The target was a bacterial ribosome-associated protein.

Target sequence: METGTTKNIEINAEPIALYQILKFEALVSSGGEAKAAIDDGRVLVNGEVETRRRKKIMSGDIVEFEGERFNVVLK

Starting binder sequence: NEEEEEGESGRRLRKRRRFHRIMSDIMREYQSRVPRRILRRIYRRYSRYLRENVDRLSDDEIEAVLDLMVRELRRLQ

Structure prediction before any mutation:
Amino acid sequence: METGTTKNIEINAEPIALYQILKFEALVSSGGEAKAAIDDGRVLVNGEVETRRRKKIMSGDIVEFEGERFNVVLK
Amino acid sequence: NEEEEEGESGRRLRKRRRFHRIMSDIMREYQSRVPRRILRRIYRRYSRYLRENVDRLSDDEIEAVLDLMVRELRRLQ
Repeated sequence: METGTTKNIEINAEPIALYQILKFEALVSSGGEAKAAIDDGRVLVNGEVETRRRKKIMSGDIVEFEGERFNVVLK
Repeated sequence: NEEEEEGESGRRLRKRRRFHRIMSDIMREYQSRVPRRILRRIYRRYSRYLRENVDRLSDDEIEAVLDLMVRELRRLQ
């Protein structure tokens, strides 16, 4: 079983809006669901709950959703 | 800037930010001890319960629910 590993999310360009990461990486099923998740406080960026839907995300940032952590890397 | 008196919506958001922050810390503690699928399932269940009941739970009751989450995880490691 796999435990304790931070996964990578590869992005094509930076900055990218937080809700777009959730949508494009299929962590949620729609943009509406991405925005709701952020509004609800279910998403963290670099260890802090982030409620700004369009928070600019850069390579090196850690996005966390539903207890899963993702390291953002630029292709 | 100091937080002003909040409406019900703002108080709800502040509570949700707090318990999800604590849940993130719990998940981090158990990520190497509990299988990922099980850990995620438990997270979703407690997150949903807390979100659906945020208005009627006191801070002490929220902490009690988070303690239940930790006890459940301890049984699985």

All structures and binding outcomes described here came from computation, and none was measured.

The first mutant carried S24K, in binder helix 1, where serine had rested against target L44 and hydrogen-bonded to E64. It was predicted to bind worse than the starting design, which remained the baseline. No reliable complex was obtained. Although lysine could in principle pair with glutamate, it may have been too long for this site.

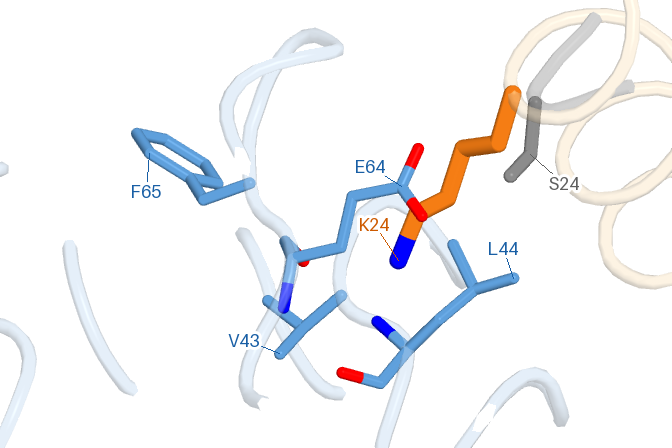
S24K overlaid on the baseline pose near target L44 and E64, with the old side chain gray, the new one orange and target residues blue. In every panel, a dashed line is a polar contact in that particular model; the discussion ignores those that don't recur across predictions.

R36F, R40M and Y43D were combined in helix 2. Binder R36 had formed a salt bridge with target E68, R40 had grazed E66 and E68, and Y43 had lain against E66. Predicted binding was reduced, and the pose was uncertain. Removing positive charges and adding a negative one probably suited this acidic patch poorly.

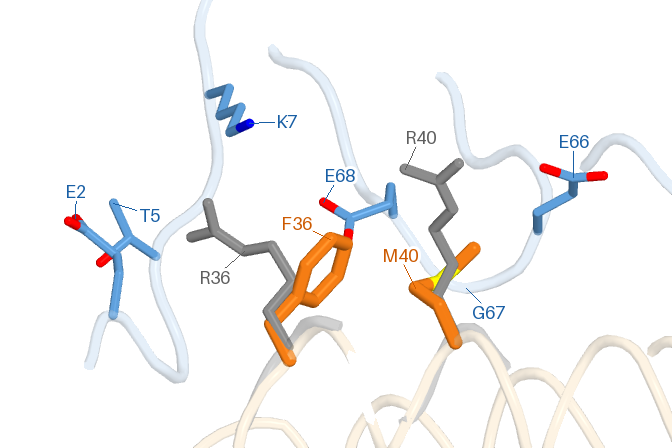
R36F and R40M overlaid on the baseline pose near target K7, E66 and E68.

The next mutant combined L13M and H20Y in helix 1 with D67M in helix 3. Binder L13 had only brushed target T51, H20 had contacted G41 and R42 with a hydrogen bond to the G41 backbone, and D67 had made no lasting contact. Predicted binding was improved, and this mutant became the baseline. M13 settled against T51, Y20 reached target L44 and V49 as well as G41 and R42, and M67 stayed off the interface. Broader hydrophobic contact by the tyrosine was a plausible cause, although no mutation was tested alone.

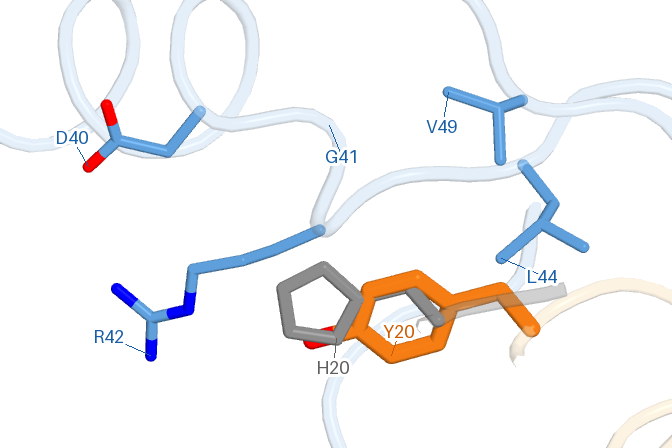
H20Y beside target G41, R42, L44 and V49.

R21F replaced a helix 1 arginine that had formed a salt bridge with target E48. The mutation was predicted to weaken binding greatly and left no dependable pose. A rigid, nonpolar ring presumably fitted badly against this polar loop.

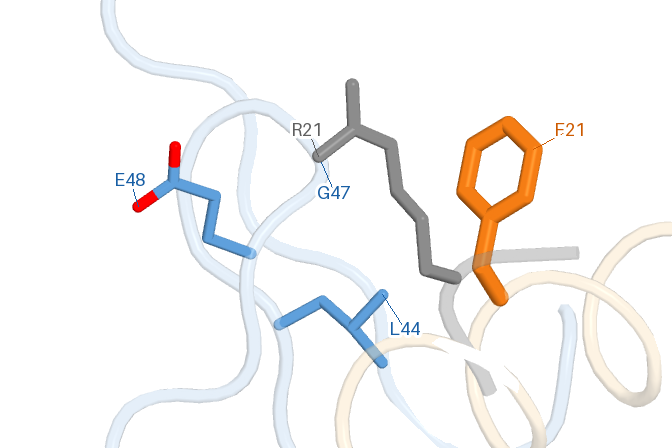
R21F beside target L44, G47 and E48.

M13V, R16Y and S24E were made together in helix 1. Binder M13 had contacted target T51, while R16 and S24 had hydrogen-bonded to the D40 backbone and to E64, respectively. The mutant was predicted to bind far worse and could not be placed reliably. Glutamate at position 24 may have crowded and repelled E64, but the other mutations could also have contributed.

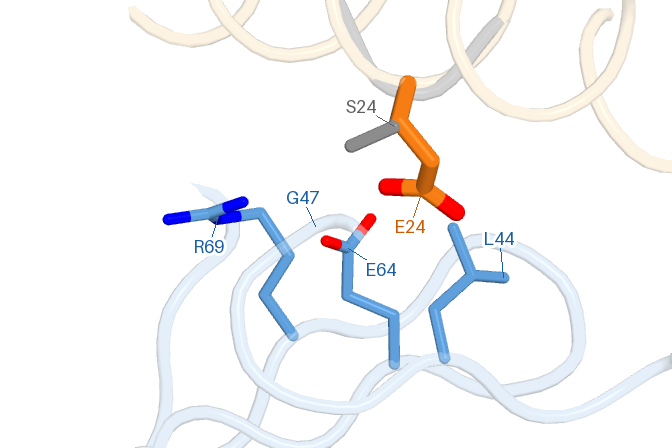
S24E overlaid on the baseline pose near target L44, E64 and R69.

Another mutant carried R21Y, Q31P and R36F. Binder R21 and R36 had paired with target E48 and E68, and the Q31 backbone had hydrogen-bonded to that of G4. Predicted binding was sharply reduced, with no well-defined complex. Possible causes included the ring at position 21, the loss of positive charge at 36, and proline, which lacks a backbone NH and could have distorted helix 1.

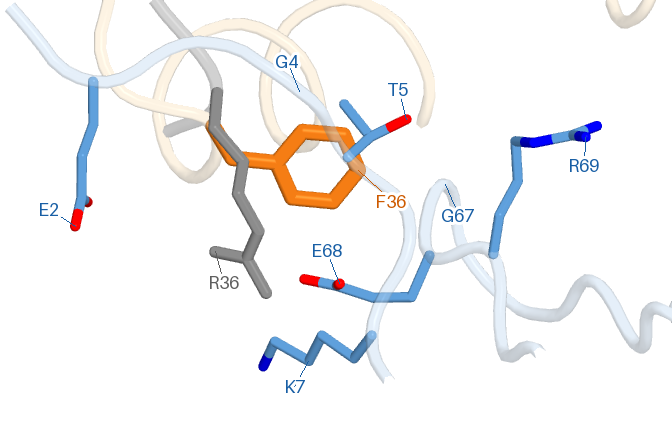
R36F overlaid on the baseline pose near target T5, K7 and E68.

M13F, R36Q and R51T altered binder residues that had contacted target T51, E68 and R42, respectively. Together they were predicted to weaken binding severely, and the binder's position was unresolved. Glutamine could not reproduce the salt bridge to E68, which may have outweighed any relief from removing the positive charge beside target R42.

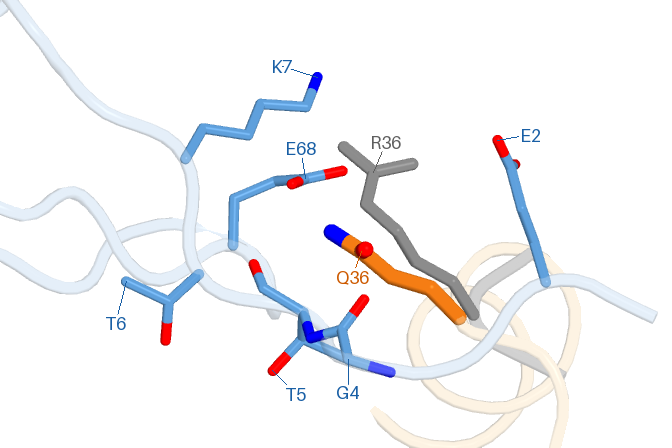
R36Q overlaid on the baseline pose near target T5, K7 and E68.

M13H, Y20N and P35I were then combined. Binder M13 had lain against target T51, Y20 had covered G41, R42, L44 and V49, and the loop residue P35 had skimmed E2. This mutant was predicted to bind much worse, and no trustworthy pose emerged. Asparagine was probably too small to replace the tyrosine's broad contact, although its effect was not isolated.

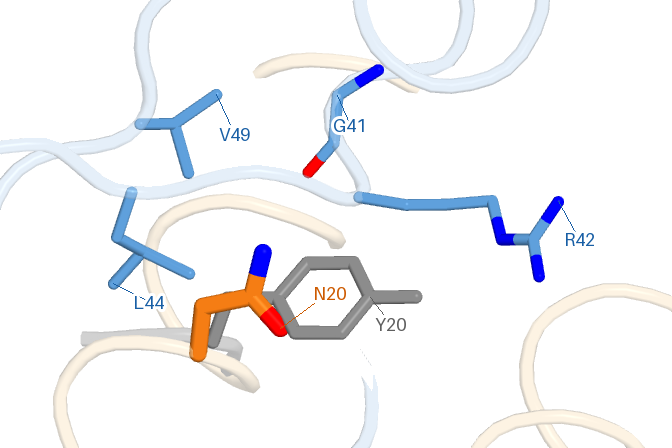
Y20N overlaid on the baseline pose near target G41, R42, L44 and V49.

R16M, M27A and R28Y all fell in helix 1. Binder R16 had hydrogen-bonded to the target D40 backbone, M27 had rested on G67, and R28 had sat near the similarly charged R69. Predicted binding was reduced. Y28 lay against R69, but M16 only grazed D40 and V49, and A27 scarcely reached G67. Binder R44 also lost its hydrogen bond to the E66 backbone. Thinner packing over G67 may have been part of the cost.

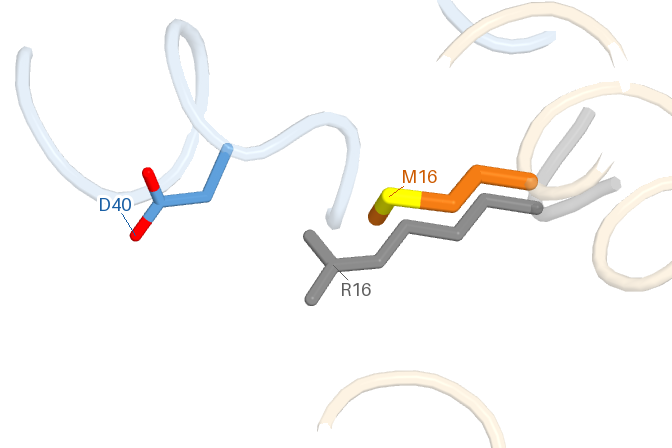
R16M beside target D40.

R17F replaced a helix 1 arginine that had lain against target V49 and hydrogen-bonded to its backbone. The mutant was predicted to bind worse. F17 contacted both V49 and T51, but the hydrogen bond was gone and binder M13 lost its hold on T51. The ring may have been too bulky to share this surface with its neighbor.

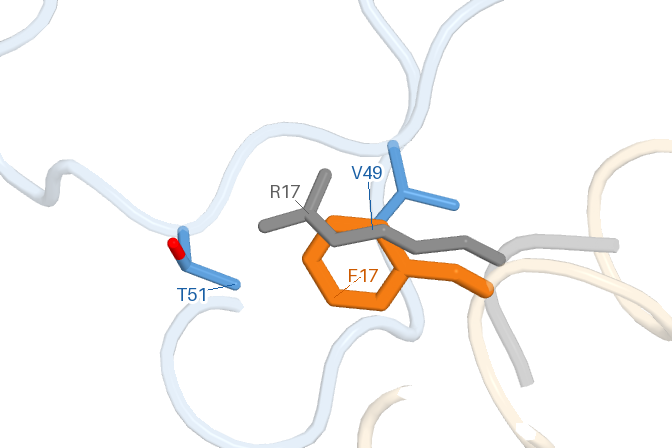
R17F beside target V49 and T51.

Y43H changed the helix 2 tyrosine that had covered target E66 and G67. Predicted binding was greatly reduced, and the pose became uncertain. Because this was a single mutation, it pointed to position 43 as important, probably because the smaller, more polar histidine covered the loop less well.

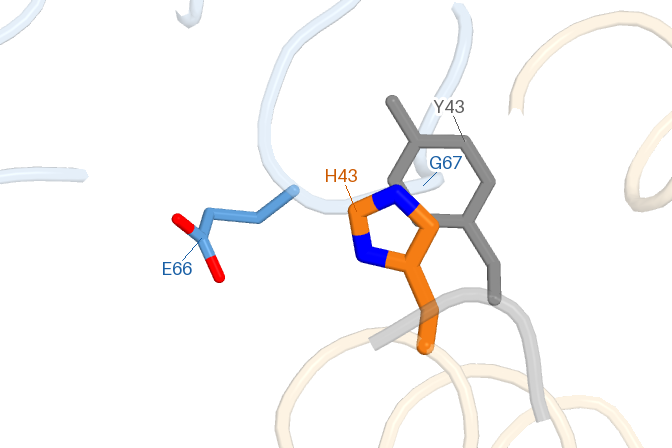
Y43H beside target E66 and G67.

M13L, which restored the starting leucine, was combined with R16S and R21Q. The old binder residues had contacted target T51, the D40 backbone and E48, respectively. The combination was predicted to strengthen binding and became the baseline. Q21 hydrogen-bonded to the backbone of target G47 and V49, and binder S24 regained contact with L44, while L13 and S16 touched the target only lightly. The new hydrogen bonds may have driven the gain, though credit could not be assigned. The salt bridge to E48 was evidently dispensable, suggesting that the rings tried at position 21 had been unfavorable for their bulk or poor hydrogen bonding.

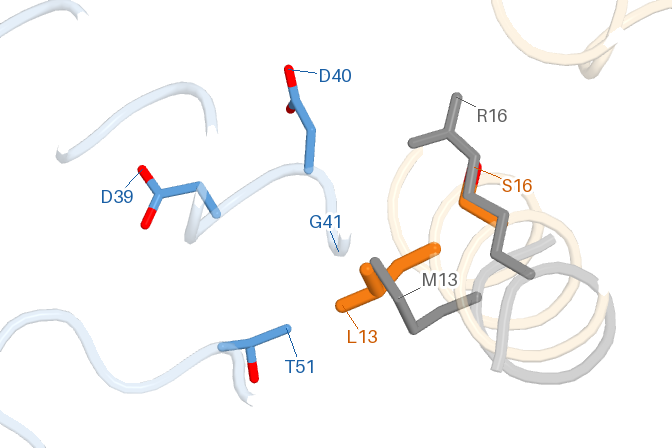
M13L and R16S beside target D39, D40, G41 and T51.

Q31E changed a helix 1 glutamine that by then only brushed target R69. Predicted binding was essentially unchanged, so the baseline was kept. E31 formed a salt bridge with R69 and a backbone hydrogen bond with G4. These contacts did not explain the lack of benefit, although charge pairs exposed to water often contribute little.

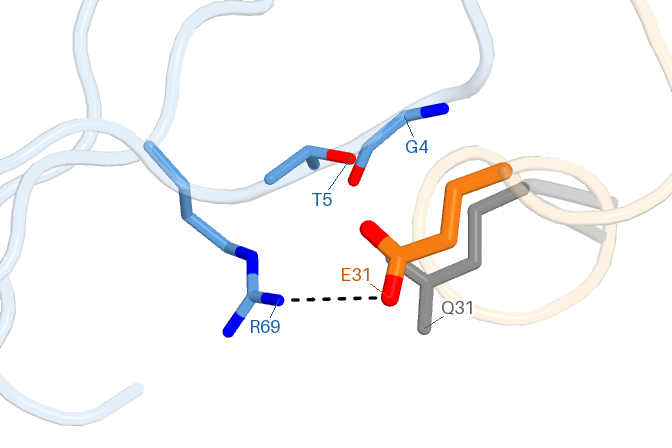
Q31E beside target G4, T5 and R69.

R17E, R44Q and R51D each replaced a binder arginine. R17 had hydrogen-bonded to target T51 and the V49 backbone, R44 had held E66 through a salt bridge and a backbone hydrogen bond, and R51 had lain against R42. The mutant was predicted to bind far worse and gave no reliable complex. Losing the grip on E66 and shifting the binder's charge toward negative against an acidic surface were both plausible causes.

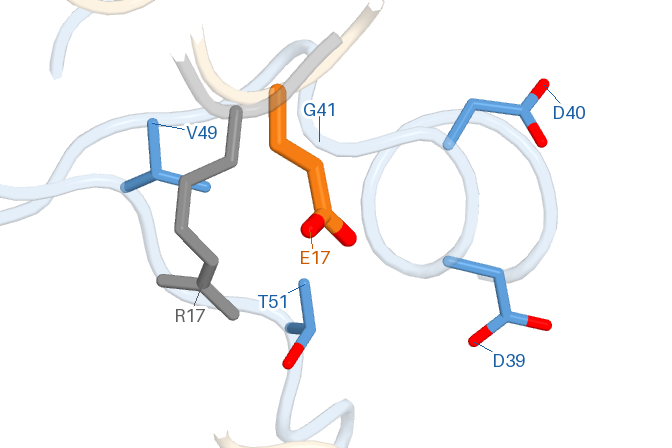
R17E beside target D39, D40, V49 and T51.

R40H altered a helix 2 arginine that had rested on target E68 and formed a salt bridge with it. The mutation was predicted to weaken binding. H40 contacted G67 and E68 without the salt bridge, and binder R44 lost its hydrogen bond to the E66 backbone. A short, largely neutral histidine apparently could not substitute for arginine's reach and charge.

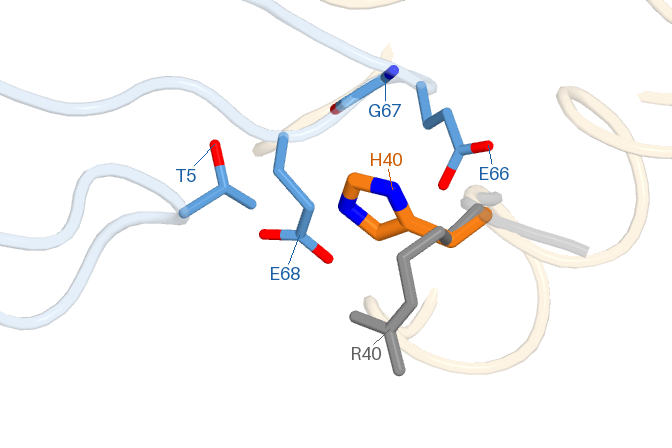
R40H beside target E66, G67 and E68.

R17I replaced the arginine that had contacted target V49 and hydrogen-bonded to its backbone and to T51. Predicted binding was improved, and the mutation was retained. I17 kept the V49 contact without the hydrogen bonds, and binder L13 came to rest on target D40. Compared with phenylalanine, tried on an earlier baseline, the compact isoleucine probably covered the valine while leaving room for position 13.

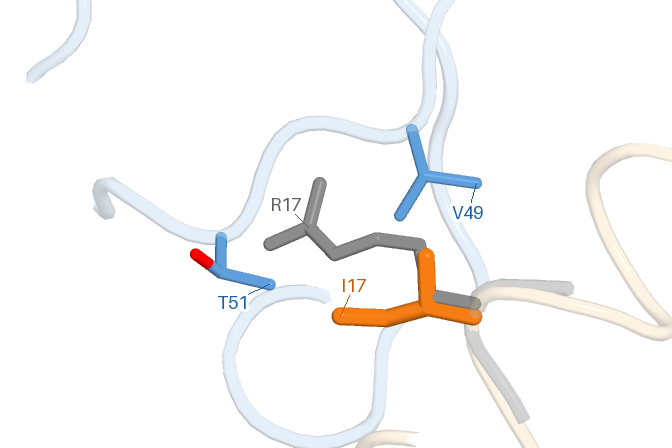
R17I beside target V49 and T51.

This mutant was the best design overall. It differed from the start by R16S, R17I, H20Y, R21Q and D67M, had a confidently modelled interface, and was predicted to bind far better.

Final binder sequence: NEEEEEGESGRRLRKSIRFYQIMSDIMREYQSRVPRRILRRIYRRYSRYLRENVDRLSDDEIEAVLMLMVRELRRLQ

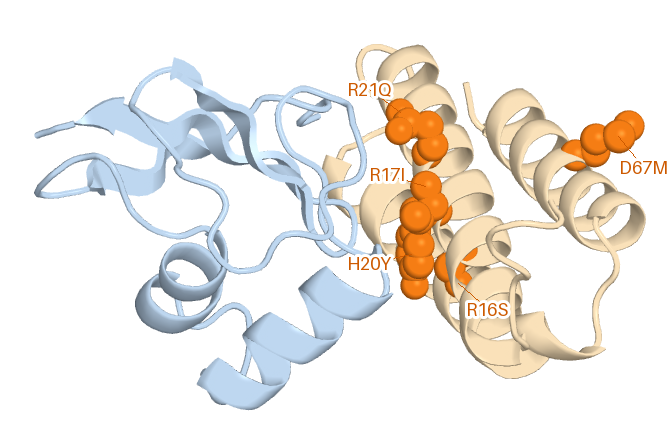
The final complex, with the target pale blue, the binder pale orange and side chains that differ from the start shown as orange spheres.

Along binder helix 1, the predictions favored a compact hydrophobic residue at 17 against target V49, tyrosine at 20 over G41 and R42, a flexible hydrogen-bonding residue at 21 for the G47 and V49 backbone, and a small polar residue at 24 beside L44 and E64. The support for positions 20 and 21 came partly or wholly from combined mutations. Binder L13, M27 and R28 also contacted target D40, G67 and E64, respectively, but were never varied alone.

On helix 2, the predictions favored tyrosine at 43 over target E66 and G67, flanked by arginines at 36 and 40 for E68 and at 44 for E66, with direct evidence for positions 40 and 43. They disfavored phenylalanine at 17 or 21, long charged side chains at 24, a smaller ring at 43, and loss of positive charge facing the acidic patch. An added salt bridge to target R69 brought no predicted gain.